Designing a minibinder against a surface-adhesin protein E-like domain

The site on this target, a surface-adhesin protein E-like domain-containing protein from Nitrosomonadaceae, is mostly strands and loops, with hydrophobic side chains scattered among polar and charged ones. A binder has to cover the greasy patches while replacing the hydrogen bonds that nearby polar groups would otherwise make with water. Here, all structures and effects on binding are inferred by computation, not observed in experiments.

The target sequence is: MYRIILMALLTGISSHSMAELVEIGSDKSITIYADPATIQRIGSKVIMSEMGDFKSTNATGGKSFLSMRKQQEYECKDKQMRTLRINLYSGNMGRGELVHTDHQSRNWEPVSPGSYGDFLWRTACKKP

The starting binder, 87 residues long, is: MAKYSVDLEDGWKLVVTLSDKDENGRYKKAKASVYDANNVLLKEAEVPIRSLSGYQYITGSYKNKDGKEKSAGVLVAYGEESPDEVQ

Computed backbone of the complex, before any changes:
Amino acid sequence: MYRIILMALLTGISSHSMAELVEIGSDKSITIYADPATIQRIGSKVIMSEMGDFKSTNATGGKSFLSMRKQQEYECKDKQMRTLRINLYSGNMGRGELVHTDHQSRNWEPVSPGSYGDFLWRTACKKP
Amino acid sequence: MAKYSVDLEDGWKLVVTLSDKDENGRYKKAKASVYDANNVLLKEAEVPIRSLSGYQYITGSYKNKDGKEKSAGVLVAYGEESPDEVQ
């Protein structure tokens, strides 16, 4: 916990890649950003992180959070995606304390047309 | 049926009640209930369930003590077992 805060301070000296994020979409509850700088390509699969920035207070397991950073995996041949890792932060845009980490990989799911997941998949897989 | 709670300002609480779980572990109905610090129910409504890649996201809205419109939400992973789930 403290190491994450310290690392953020050490790397947060104007070098944090907030300017590298690409806004995917926004609604009254959340803004979703892709982080293309995190793209790793292995065959037909792509790993890319995203930032979900909430506009109101949320909770899980009794802890409040304002942002979510997800590491996602995308299948470009079959238009599938799954979550590999989730970090929840007490502040917006990944700021503040890391209040929850979920390392359990989720099952593959189809990407719904027109969803934020669709736009994220298109970004990861370099599709229009 | 599952219940999740969110601590709000001034000791208030949002309780999200989820029901009608399908075979994929996804709930079909959600109710949001807001209680004050003395557990008096202030507002209750059926609310939509939103999908966020791997999670169901449920929000409730309310007016705080100052009359300002606020909201809060709960994230529930697909297939997550709730302590209150009995059926």

At the start, binder G73 pairs through its backbone with target T57 and A59. Binder Y57 lies against target F54 and N58, Y55 reaches target I86 and D102, and R50 and R26 form salt bridges with target D27 and E109, respectively. Each mutant carries one change and is compared with the working design, the best so far.

The first mutant changes G to W at position 73, and predicted binding is weaker. The glycine sits in a binder strand, hydrogen bonding through its backbone to target T57, N58 and A59. With tryptophan the complex cannot be modelled reliably, so the new contacts are unknown. Probably the backbones approach too closely to admit a large ring. Glycine stays.

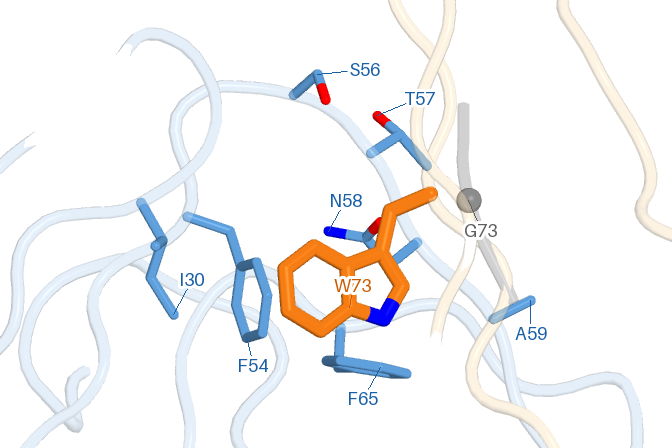
G to W at binder position 73, laid onto the earlier design's pose near target T57, N58 and A59, with the old side chain gray, the new one orange and target residues blue. Each close-up shows one of several predicted models, with close polar atoms joined by dashes; the description keeps to bonds found in a majority of the models.

With Y to R at position 78, predicted binding is unchanged. The tyrosine, in a binder loop, rests against target E109, whereas the arginine ends up near the like charge of target R106. Elsewhere, binder S53 gains contact with target K70. These effects may cancel, or this loop position may simply matter little. The working design keeps tyrosine.

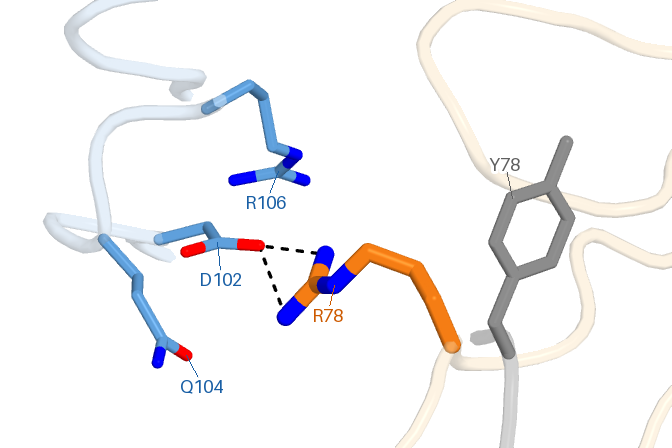
Y to R at binder position 78, with the old binder laid onto the new pose, near target D102, Q104 and R106.

Changing L to I at position 52 also leaves the prediction about level. From its strand, the leucine only grazes target I30, F54 and K70. Isoleucine settles against target M68, and neighboring binder S53 gains hydrogen bonds to target K70 and T83. The added contacts bring no clear benefit, and the change is not kept.

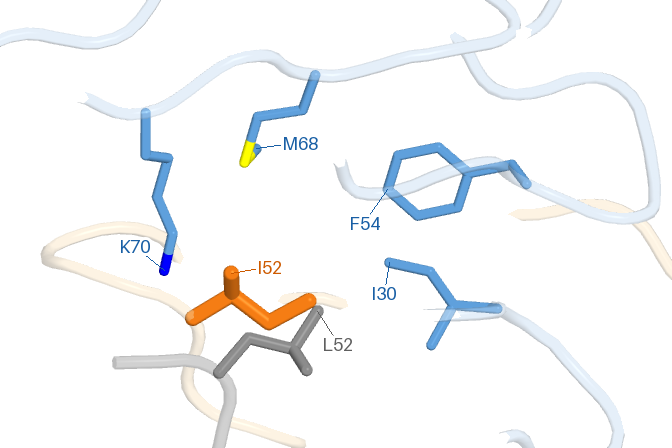
L to I at binder position 52, among target I30, F54, M68 and K70.

The mutant with R to N at position 50 scores below the working design. Arginine reaches from a binder strand to form the salt bridge with target D27. Asparagine is shorter and neutral, and this mutant has no dependable docked arrangement. Loss of the charge pair is the likely cause, and arginine is retained.

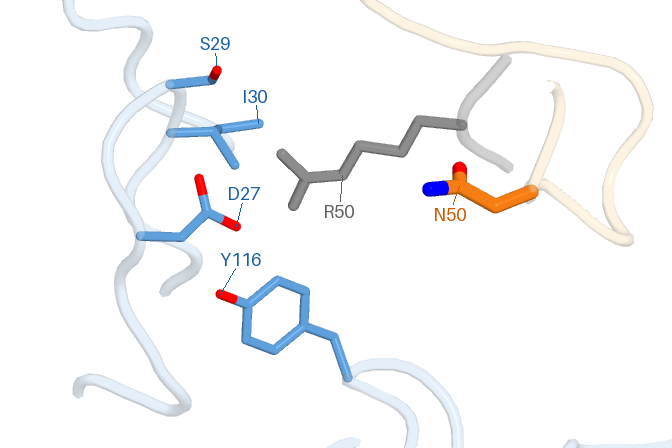
R to N at binder position 50, laid onto the earlier design's pose, near target D27, S29, I30 and Y116.

A to K at position 72 is expected to hurt. The alanine occupies the binder loop just before G73, in slight contact with target T57 and N58. The lysine mutant's placement is too uncertain to read contacts from. A long, flexible, charged side chain may be hard to accommodate so near the paired backbones. The change is dropped.

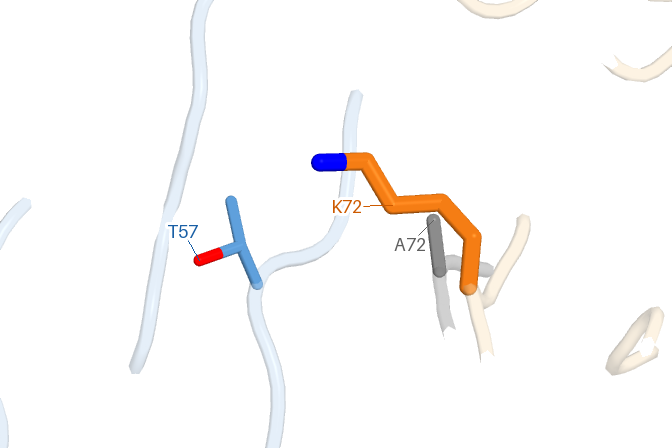
A to K at binder position 72, beside target T57.

Y to W at position 57 comes out far ahead in the prediction. In this binder strand, tyrosine lies against target F54 and N58 and hydrogen bonds to N58. Tryptophan keeps F54 and that hydrogen bond while extending over target S29 and I30. The indole seems well suited to this mixed surface, offering a broader hydrophobic face along with a hydrogen bond donor. Binder L52 also gains contact with target M68, and binder S53 with target K70, while binder G73 loses its bond to target N58. This mutant becomes the working design.

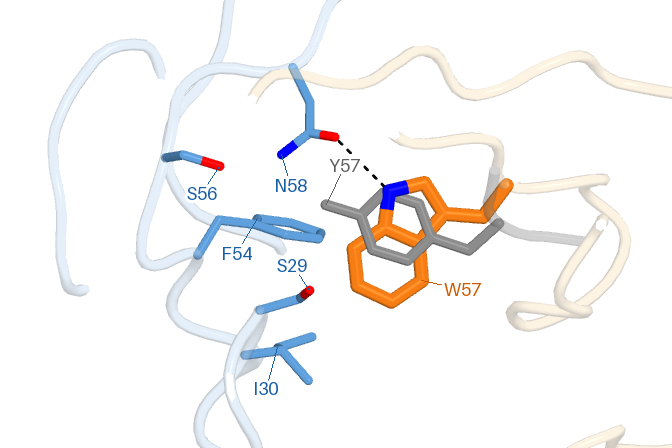
Y to W at binder position 57, among target S29, I30, F54, S56 and N58.

For R to T at position 50, predicted binding is greatly reduced. Like asparagine, threonine has neither the reach nor the charge for a salt bridge to target D27, and again no trustworthy complex emerges. Two neutral polar replacements with the same direction of effect suggest that the charge pair helps hold the binder in place, even with W57 present. Arginine remains.

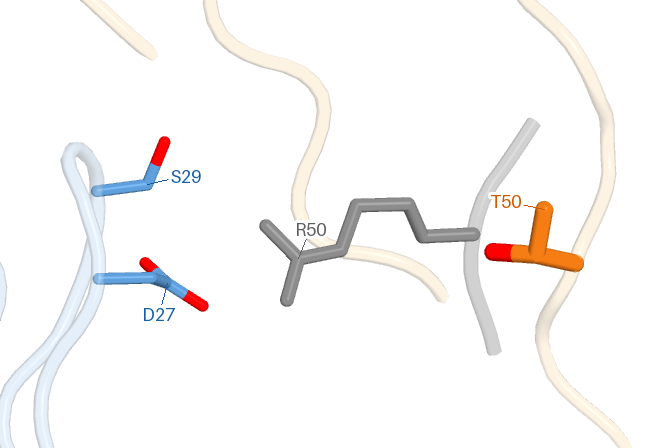
R to T at binder position 50, laid onto the earlier design's pose, near target D27 and S29.

Changing Y to L at position 55 puts the mutant behind in the prediction. The tyrosine shares a strand with binder W57, leaning on target I86 and hydrogen bonding to target D102. Leucine preserves the I86 contact but has no hydroxyl to offer the aspartate. Hydrophobic contact alone appears insufficient here, although the lost ring could matter as well as the lost bond. Tyrosine is kept.

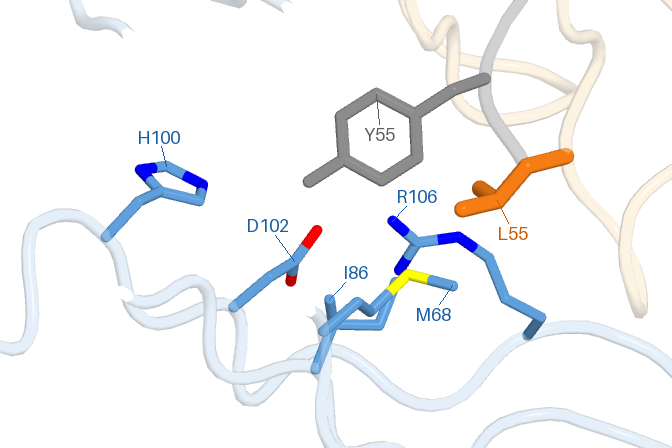
Y to L at binder position 55, near target M68, I86, H100, D102 and R106.

V to L at position 74 makes no real difference to predicted binding. This residue follows G73 in the binder strand, and both side chains merely brush target N58 and A59. The extra carbon finds nothing more to cover, and valine stays.

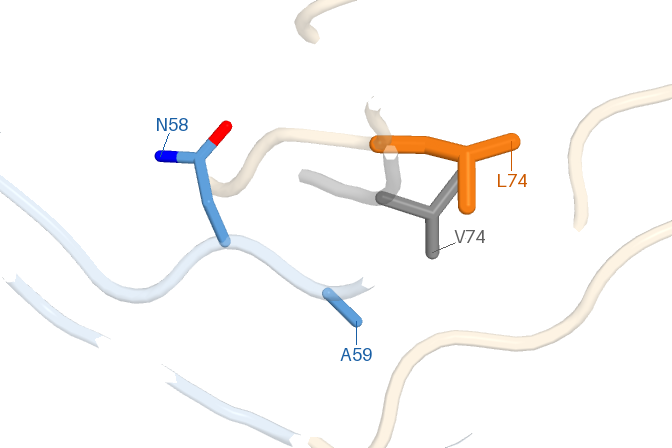
V to L at binder position 74, beside target N58 and A59.

With A to P at position 72, predicted binding is much stronger. In the working design the alanine makes only glancing contact with target S56 and T57, whereas proline sits against S56. Binder S71 shifts its hydrogen bond from target S56 to S29, and binder L52 loses contact with target M68. These modest rearrangements hardly account for so large a gain. Plausibly the compact ring holds the loop in a shape that presents the following strand to the target, something lysine could not do. Proline joins W57 in the working design.

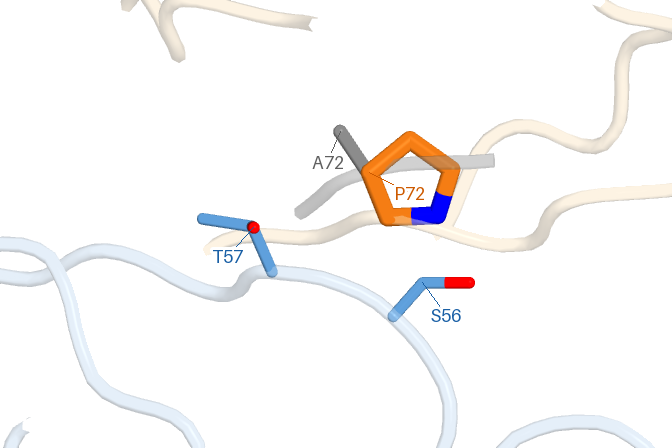
A to P at binder position 72, beside target S56 and T57.

The mutant with V to M at position 6 scores about the same as the working design. Valine, in the binder's first strand, touches target A59. Methionine stretches across target T57 and N58 as well, and binder L52 regains target M68. The added surface is largely polar and may offer little reward for immobilizing a flexible hydrophobic chain. The change is not carried forward.

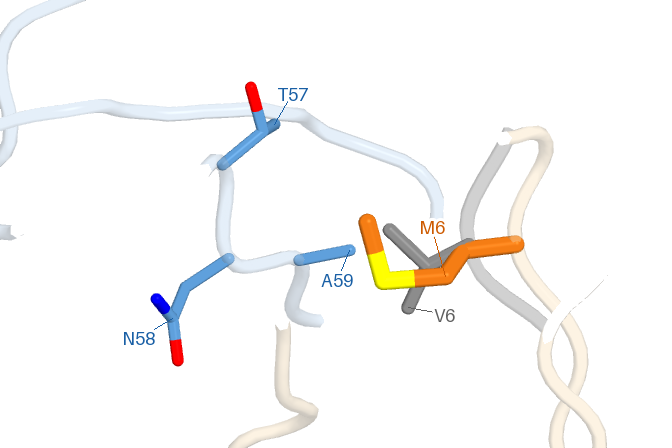
V to M at binder position 6, near target T57, N58 and A59.

N to D at position 64 is expected neither to help nor to hurt. Neither residue makes a lasting contact with the target from this binder strand, so the new negative charge has no evident partner there. Asparagine stays.

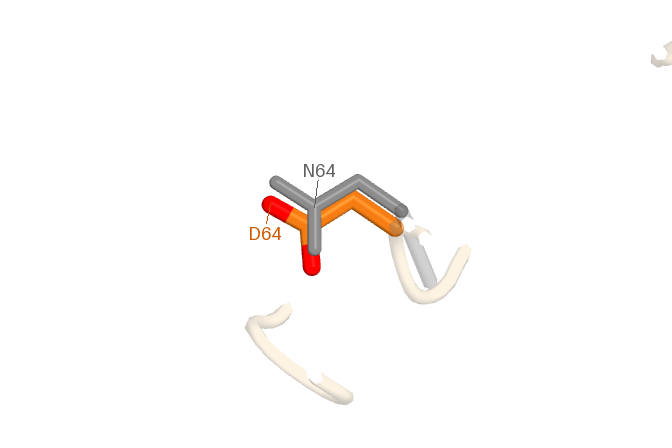
N to D at binder position 64, with no target residue close enough to be drawn.

After S to K at position 71, predicted binding is essentially unchanged. The loop serine hydrogen bonds to target S29 and, through its backbone, to target S56. Lysine keeps the backbone bond but exchanges the S29 interaction for contact with target K28. Binder L52 also slips off target I30, and binder P72 off target S56. The position appears tolerant, perhaps because the backbone bond survives the swap. The working design keeps serine.

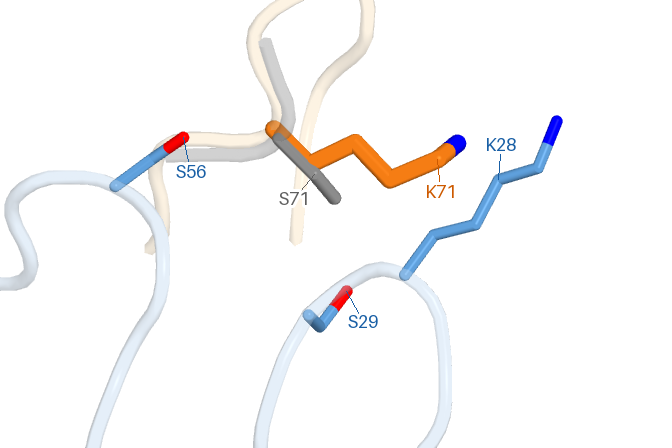
S to K at binder position 71, near target K28, S29 and S56.

L to M at position 52 improves predicted binding. By now the leucine rests against target I30 and F54, while methionine lies against target M68. Next door, binder S53 gains contact and a hydrogen bond with target T83, plus a backbone hydrogen bond to target R106. Isoleucine also reached M68 and brought S53 to T83 without benefit, though in an earlier design, so those contacts cannot be the whole explanation. An unbranched, flexible chain may let the adjoining loop seat better. Methionine enters the working design.

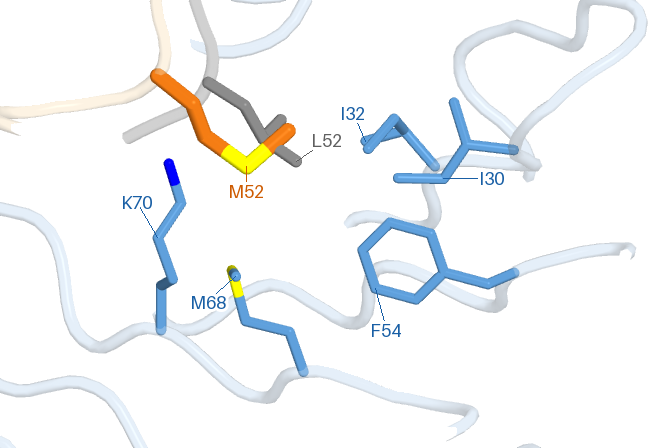
L to M at binder position 52, among target I30, I32, F54, M68 and K70.

V to I at position 74 scores level with the working design. Like valine and leucine, isoleucine only skims target N58 and A59. The interface seems indifferent among these aliphatic side chains, and valine is retained.

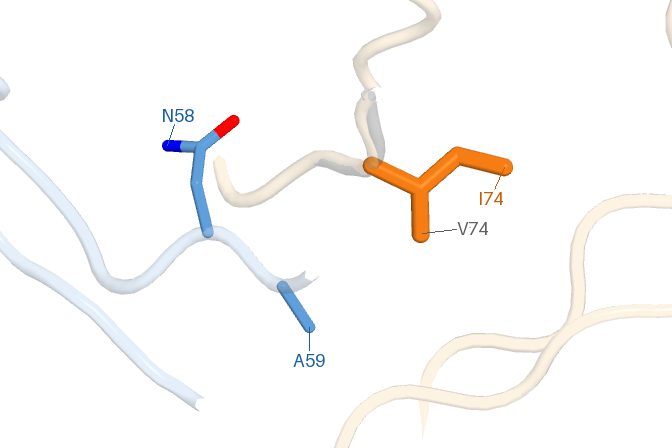
V to I at binder position 74, beside target N58 and A59.

The mutant with W to E at position 57 falls far behind in the prediction. Tryptophan covers target S29, I30 and F54 and hydrogen bonds to target N58, while glutamate manages only a hydrogen bond to S29. Binder S71 loses its hold on target S29, and binder G73 loses a bond to target N58 that is present again in the working design. A carboxylate is presumably a poor cover for the hydrophobic I30 and F54, consistent with the advantage of tryptophan over tyrosine. Tryptophan stays.

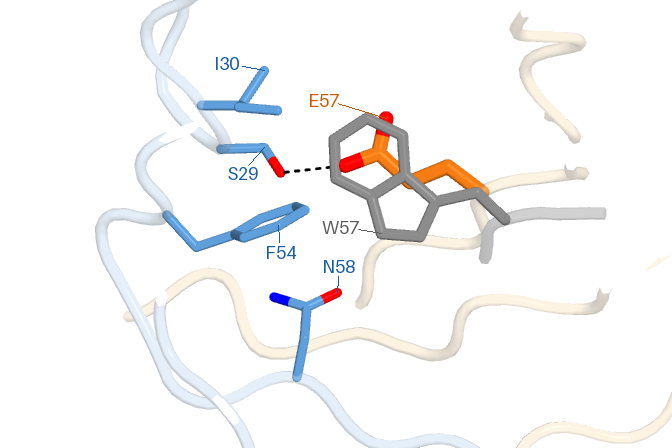
W to E at binder position 57, among target S29, I30, F54 and N58.

V to M at position 6, now made alongside M52, again leaves predicted binding unchanged. Methionine once more extends the valine's contact with target A59 to T57 and N58, while binder P72 loses touch with target T57. Wider coverage here brings no net gain in either setting, and valine is kept.

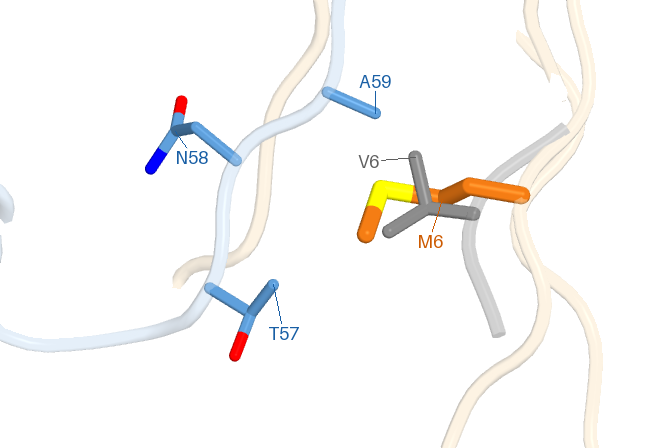
V to M at binder position 6, near target T57, N58 and A59.

The best design overall combines Y to W at position 57, A to P at position 72 and L to M at position 52. Its predicted binding is much stronger than that of the starting binder, and its interface is modelled with confidence.

Its sequence is: MAKYSVDLEDGWKLVVTLSDKDENGRYKKAKASVYDANNVLLKEAEVPIRSMSGYQWITGSYKNKDGKEKSPGVLVAYGEESPDEVQ

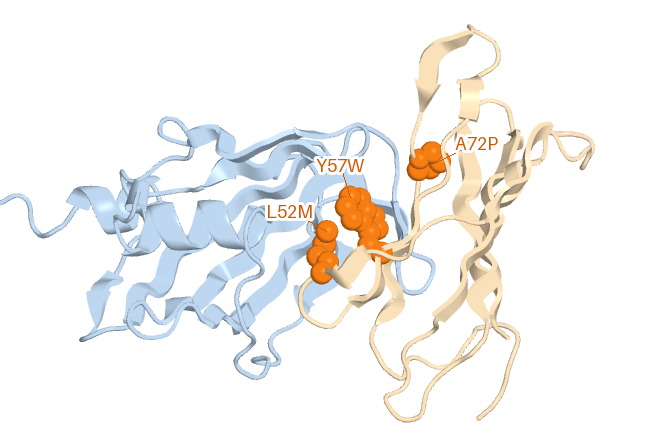
The whole final complex, with the target pale blue, the binder pale orange and the side chains that differ from the start shown as orange spheres.

The predictions favor a binder that pairs a strand with the target backbone around T57 to T60, using glycine at binder position 73 and a compact proline just before it. They favor a large aromatic at binder position 57 to cover target I30 and F54 while hydrogen bonding to N58, arginine at position 50 facing target D27, and tyrosine at position 55 spanning target I86 and D102. Methionine at binder position 52 suits target M68, with binder S53 beside it bonding to target K70, T83 and R106. Binder positions 6, 64, 71, 74 and 78 respond little to the changes tried. What the predictions advise against is bulk at binder position 73, lysine at 72, a short neutral residue at 50, a purely aliphatic one at 55, and a negative charge in place of the ring at 57.